# Mutations in a minibinder directed at bleomycin resistance protein

A phenylalanine on a β-strand of bleomycin resistance protein, from Alphaproteobacteria, lay at the centre of the site occupied by a 78-residue minibinder.

Target sequence: MTGKFAKAIPLFAAQDIGAAMRWYEERLGFTQRFEYPDYGIISRDDIILNFWLCKDRHIAENTSAYFNVENIDDLYAEFRERSAETRMTEPKDFDYGMREFHIWDLDGNLLRLGQPLPE

Starting binder sequence: MTVRLWLEEGEVVEIDVEELEDGMAELRFEYEGRSYRLRLPAAEASQYLRSIAQAAQQSAEEGREALERMIAAYRRRQ

In silico complex, binder last:
């Protein structure tokens, strides 16, 4: 039998674990799973995100993850409907075959969301 | 310190963790209408909380099951 990777779980930096978890619930529709004072776990659909307590905002501002998504325009519309204040780009098509938009969270972590274009 | 475990539909279990003397800890929480007050070695309490966190990472159902396993293990020692 050959071992294999099963799932990757991005780890983002947060200055306040509870505040970050609530931000994701309110702005991006994540569900909260577990909260320590210095660690948090949230999920939505098939993905899981973790947070570690880090008071240096510069670290969060240089942390990112890429997410393959489905129905990207519906997702964008949902996030905009949840809040006009969420910092995110408009969806765009790229010549390498992906439609993408980007979101900055409360602490400046970057979520890059992408969906393959139809062939 | 307080640890929070979300079960389902927004239900949350808040576990207050207090370090005691002699390397002991006390975990206090409400679950299914009952109040729990578990006194364990601090290392063991920490191990249970890490196990619950790992399970909760997989799903809310597994998080609930991990909490229940901790309760069951504690009761067997009483």
């Amino acid at each position: 039998m050959t071992g294999k990777f099963a799932k990757a779980i991005p780890l983002f930096a947060a200055q306040d674990i509870g505040a970050a978890m609530r931000w994701y619930e309110e702005r991006l529709g994540f569900t909260q799973r577990f909260e320590y004072p210095d660690y948090g776990i949230i999920s939505r659909d098939d993905i899981i995100l973790n947070f570690w307590l880090c008071k240096d905002r510069h670290i969060a501002e240089n942390t990112s993850a890429y997410f393959n998504v489905e129905n990207i325009d519906d997702l964008y519309a949902e996030f905009r409907e949840r809040s006009a204040e969420t910092r995110m780009t408009e969806p765009k098509d790229f010549d390498y075959g992906m439609r993408e938009f980007h979101i900055w969270d409360l602490d400046g972590n970057l979520l890059r969301l992408g969906q393959p274009l139809p062939e | 310190m307080t640890v929070r475990l979300w079960l389902e539909e927004g239900e949350v279990v808040e576990i207050d963790v207090e370090e005691l003397e002699d390397g002991m800890a006390e975990l206090r929480f409400e679950y299914e209408g009952r109040s729990y007050r578990l006194r364990l070695p601090a290392a063991e309490a920490s191990q249970y909380l890490r196990s619950i966190a790992q399970a909760a990472q997989q799903s809310a159902e597994e998080g609930r099951e991990a909490l229940e396993r901790m309760i069951a293990a504690y009761r067997r020692r009483q």

This residue, target F34, was surrounded by V3, L5 and W6 from the binder's first strand and I52, A53 and A56 from its first helix. The binder strand also paired with the backbone of target R33 and E35. Nothing was measured: the structures were computed, and every statement about binding was inferred from them. All mutations were made in the binder, each variant deriving from the running best.

## R4A and Q57L

R4 formed a salt bridge and a backbone hydrogen bond with target E35, while Q57 touched target I9, I41 and I48 and hydrogen-bonded to R33 and N50. Together, R4A and Q57L were predicted to weaken binding greatly. No reliable complex emerged, and the loss of polar groups at either position may have contributed.

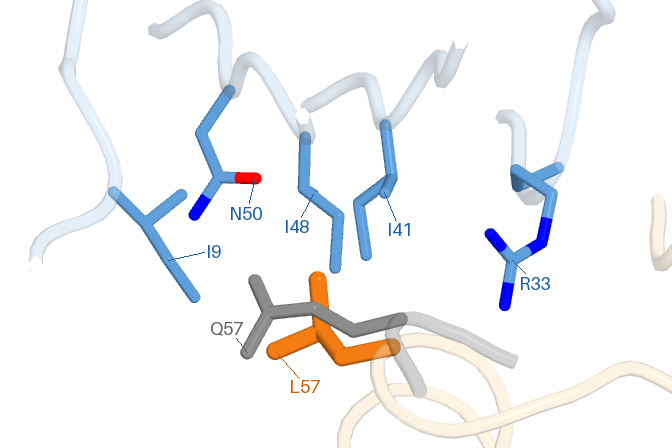
Q57L, with the old side chain in gray, the new one in orange, and target I9, R33, I41, I48 and N50 in blue. Only one of the repeated predictions is pictured each time, with dashes for its possible hydrogen bonds; the description keeps to bonds found in a majority of the models.

## V3I, R4M, W6Q and Q58Y

V3 rested on target F34 and Y36, R4 paired with E35, W6 covered M21 and Q32 through E35, and Q58 grazed R33. The variant was predicted to bind far worse and could not be placed with confidence. Removing the broad indole of W6 was a plausible cause, though not an isolated one.

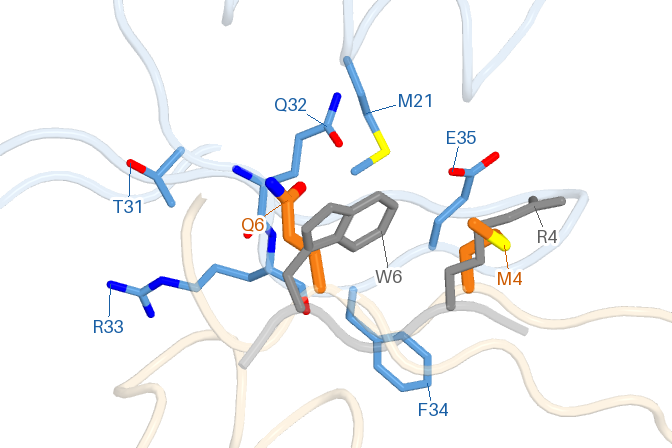
W6Q and R4M superimposed on the earlier pose, beside target M21 and T31 through E35.

## A53H

The small helix residue A53 lay against target F34. With histidine there, predicted binding was essentially unchanged, and alanine was retained. H53 kept that contact and reached target Y39, apparently without net benefit.

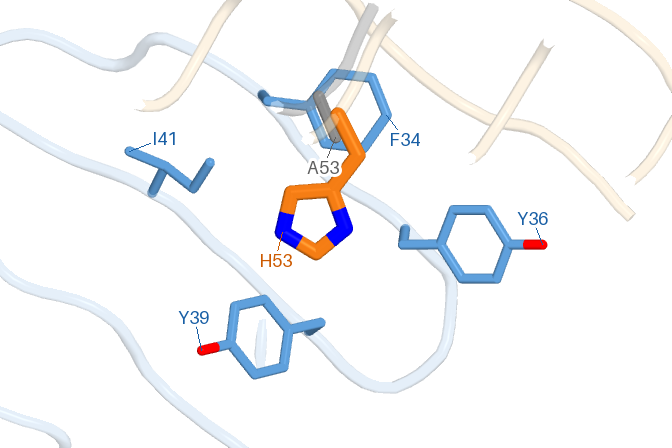
A53H among target F34, Y36, Y39 and I41.

## V3K and L5M

V3 and L5 both touched target F34, and V3 also met target Y36. Mutating them was predicted to weaken binding sharply. The binding geometry became uncertain, perhaps because a charged lysine suited this aromatic patch poorly, although L5M may have shared responsibility.

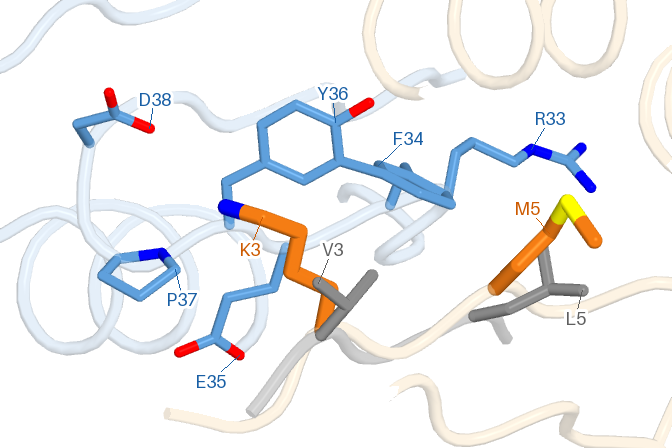
V3K and L5M alongside target R33 through D38.

## R4Y, L5F, A56D and Q57L

R4 engaged target E35, L5 and A56 contacted F34, and Q57 hydrogen-bonded to N50. This combination was predicted to bind much worse, with no dependable pose. Crowding or a carboxylate beside target F34 could have been responsible, as could the loss of the Q57 amide.

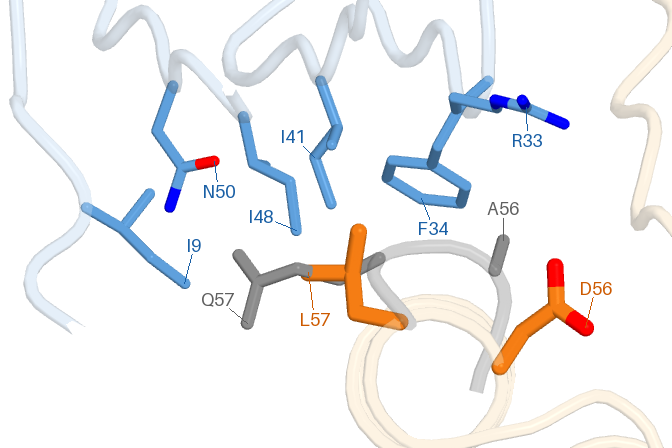
Q57L and A56D near target I9, R33, F34, I41, I48 and N50.

## R4K

R4 met target E35 through both side chain and backbone. The lysine variant was predicted to bind about equally well and was not carried forward. K4 preserved only the backbone hydrogen bond, suggesting that the salt bridge was dispensable.

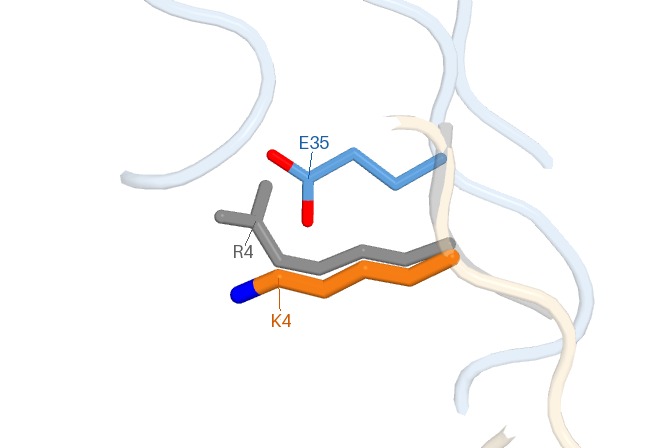
R4K beside target E35.

## R4I and L5Y

These neighbouring strand residues contacted target E35 and F34, respectively. Their joint replacement was predicted to weaken binding severely, leaving no well-defined complex. Tyrosine may have been too bulky for the space around target F34, but its effect was inseparable from that of R4I.

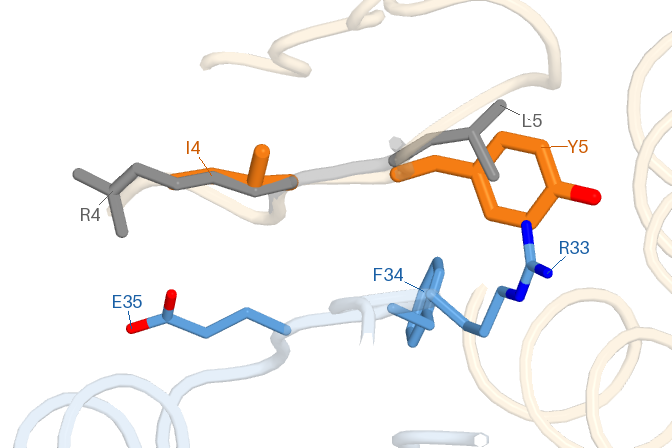
R4I and L5Y with target R33, F34 and E35.

## L49V, A56M, Q57Y and A60S

L49 leaned on target Y36, A56 on F34 and Q57 on the isoleucine cluster, while A60 only brushed R33. Far worse binding was predicted for the variant. Its placement was unresolved, so overfilling by the larger side chains at binder positions 56 and 57 remained a conjecture.

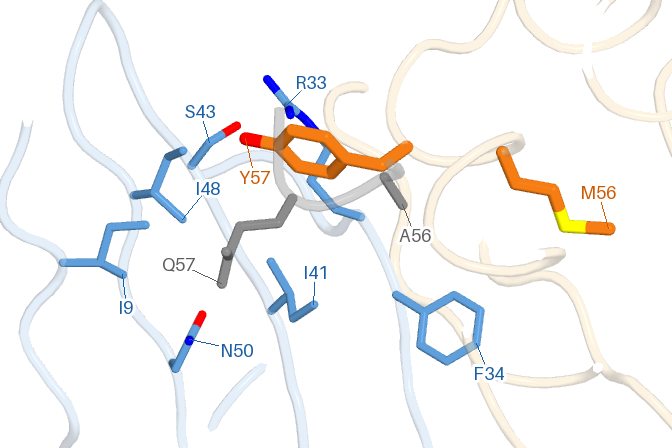
Q57Y and A56M superimposed on the earlier pose, near target I9, R33, F34, I41, S43, I48 and N50.

## Q58E and A60P

Q58 and A60, near the junction of the binder's helices, made only marginal contact with target R33. The pair of mutations was predicted to strengthen binding, and this variant became the running best. E58 formed a salt bridge with target K7 and P60 settled against R33, although binder L49 lost its packing on target Y36. Charge pairing, a stiffer start to the second helix, or both may have helped.

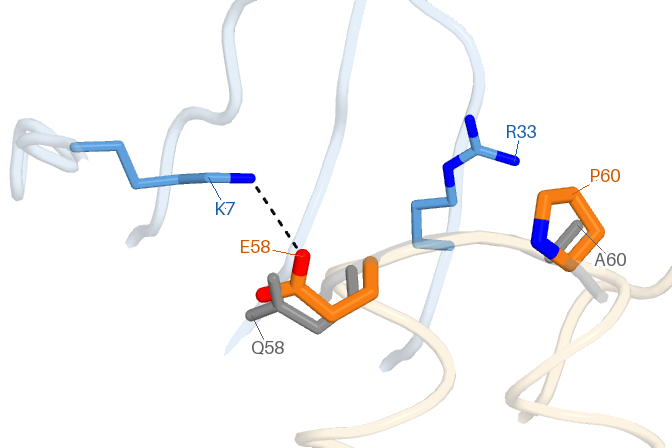
Q58E and A60P with target K7 and R33.

## M1W, R4M, W6T and A56L

M1 touched target P37, R4 paired with E35, W6 spanned M21 and the target strand, and A56 abutted F34. The variant was predicted to bind far worse than the new running best. No trustworthy pose was obtained. Threonine probably could not cover the surface that tryptophan had, though the other mutations confounded this reading.

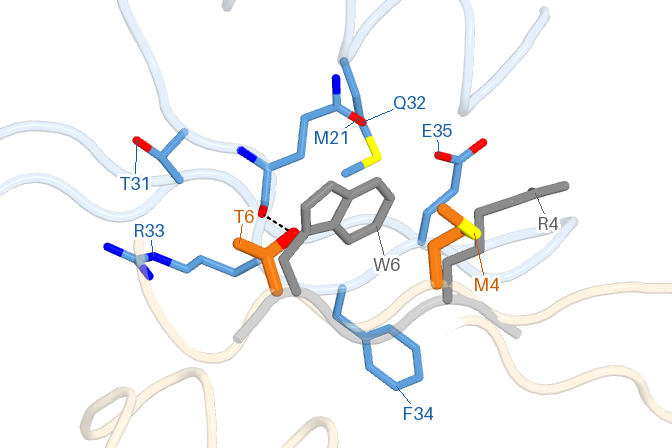
W6T and R4M beside target M21 and T31 through E35.

## T2P and A53V

T2 skimmed target E35 and P37, and A53 now contacted both F34 and Y36 on the target. These mutations were predicted to weaken binding greatly. P2 remained peripheral, and V53 retained only F34. Elsewhere, binder W6 lost its hydrogen bond to target Q32, Q57 its contact with I48, and P60 its contact with R33. Proline in a strand or β-branched valine in a helix might have shifted the whole interface.

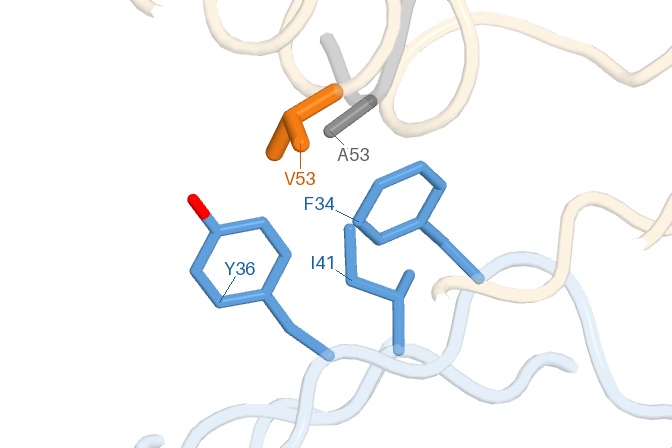
A53V among target F34, Y36 and I41.

## M1F, W6Q, R50L and I52V

M1 lay on target P37, W6 on M21 and Q32 through E35, and I52 on F34, whereas R50 scarcely reached target Y36. Predicted binding was much worse, and the complex was poorly defined. This agreed with the other variants lacking W6, although each carried additional mutations.

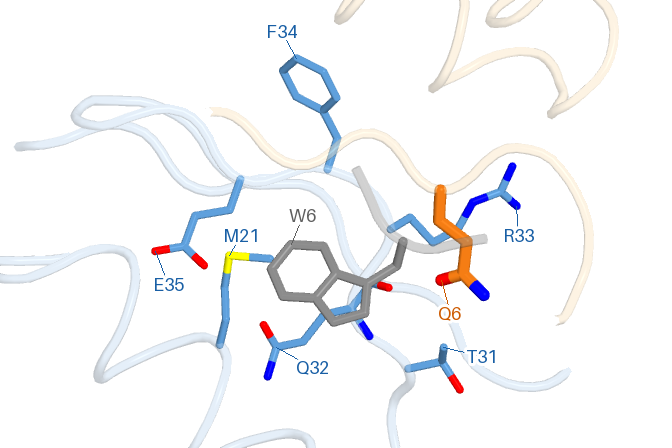
W6Q near target M21 and T31 through E35.

## L49D and R50I

In the running best, L49 made a backbone hydrogen bond to target Y36, which R50 touched only lightly. The variant was predicted to bind worse. D49 lay against that tyrosine, and I50 had no persistent target contact. Partly burying a carboxylate may have been costly, as may placing isoleucine in the helix.

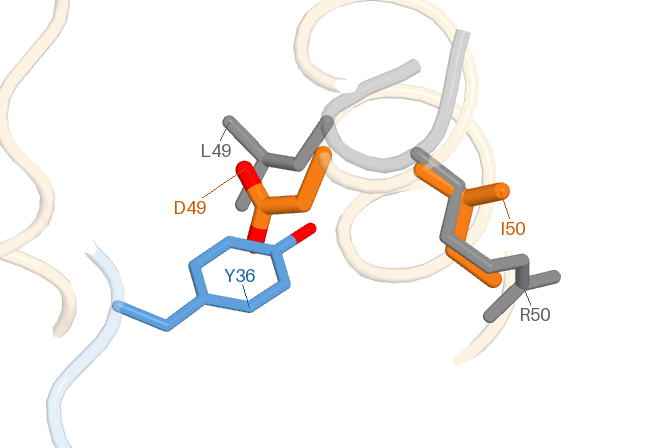
L49D and R50I beside target Y36.

## V3K and E58W

V3 sat against target F34 and Y36, and E58 paired with target K7. Replacing both was predicted to weaken binding drastically, and no credible pose remained. The variant removed the acidic partner of K7 and again put lysine at a hydrophobic position, either of which could have mattered.

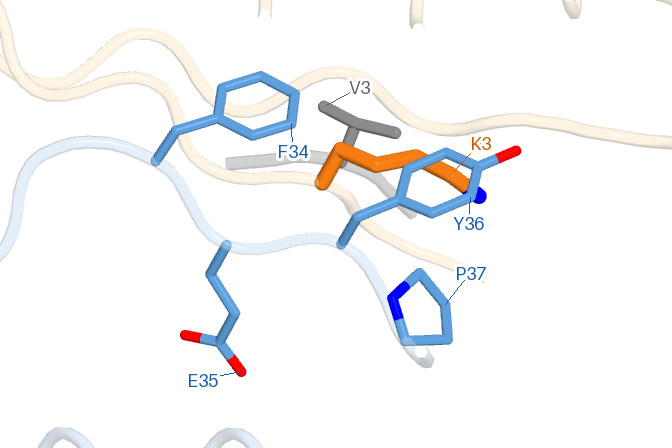
V3K alongside target F34, E35, Y36 and P37.

## M1F

The terminal methionine contacted target P37. On its own, M1F was predicted to strengthen binding, and it joined the running best. F1 touched target Y36 as well as P37, plausibly because an aromatic ring fits well against tyrosine and proline. Its benefit had presumably been masked earlier by the accompanying mutations.

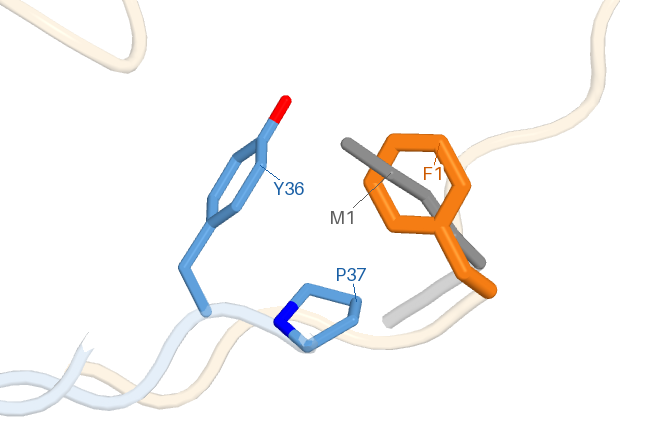
M1F with target Y36 and P37.

## T2I, E9D, E21P and Y36Q

T2 lay at the fringe of target E35 and P37, while the binder's own E9, E21 and Y36 had no lasting target contacts. The variant was predicted to bind better and became the running best. I2 stayed marginal and the others gained no steady contacts, so the interface did not explain the improvement.

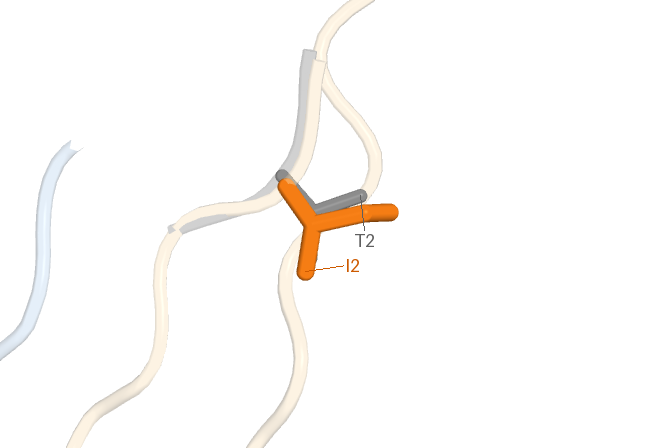
T2I, with no target residue near enough to be drawn.

## The design with M1F, T2I, E9D, E21P, Y36Q, Q58E and A60P

This last variant was the best overall. It had a confidently modelled interface and was predicted to bind far better than the starting design.

Final binder sequence: FIVRLWLEDGEVVEIDVEELPDGMAELRFEYEGRSQRLRLPAAEASQYLRSIAQAAQESPEEGREALERMIAAYRRRQ

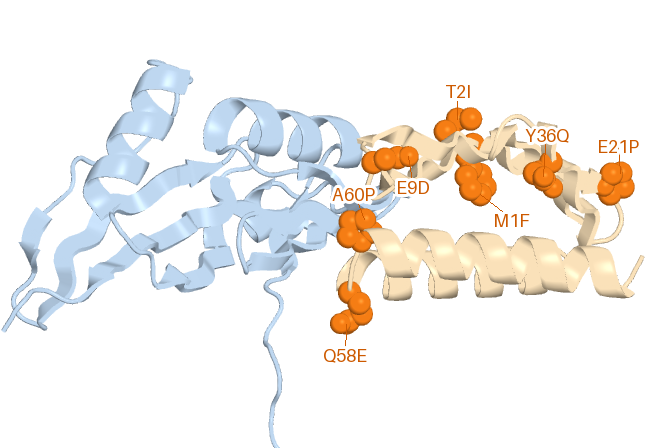
The final complex, with the target in pale blue, the binder in pale orange and side chains differing from the start as orange spheres.

The predictions favored a binder strand paired with target R33 and E35, and a compact hydrophobic enclosure of target F34 by binder V3, L5, I52, A53 and A56. Binder W6 supplied a broad aromatic surface, L49 met target Y36, and Q57 combined packing on the target isoleucines with a hydrogen bond to N50. Most of these positions were mutated only in combination, so their individual requirements remained inferred. Lysine at binder position 4 and histidine at 53 were tolerated.

At the rim, the predictions favored phenylalanine at binder position 1 against target Y36 and P37, and E58 together with P60 against target K7 and R33. They disfavored combinations that removed W6 or Q57, introduced charge at binder positions 3, 49 or 56, enlarged residues 5 or 56, or paired proline at 2 with valine at 53.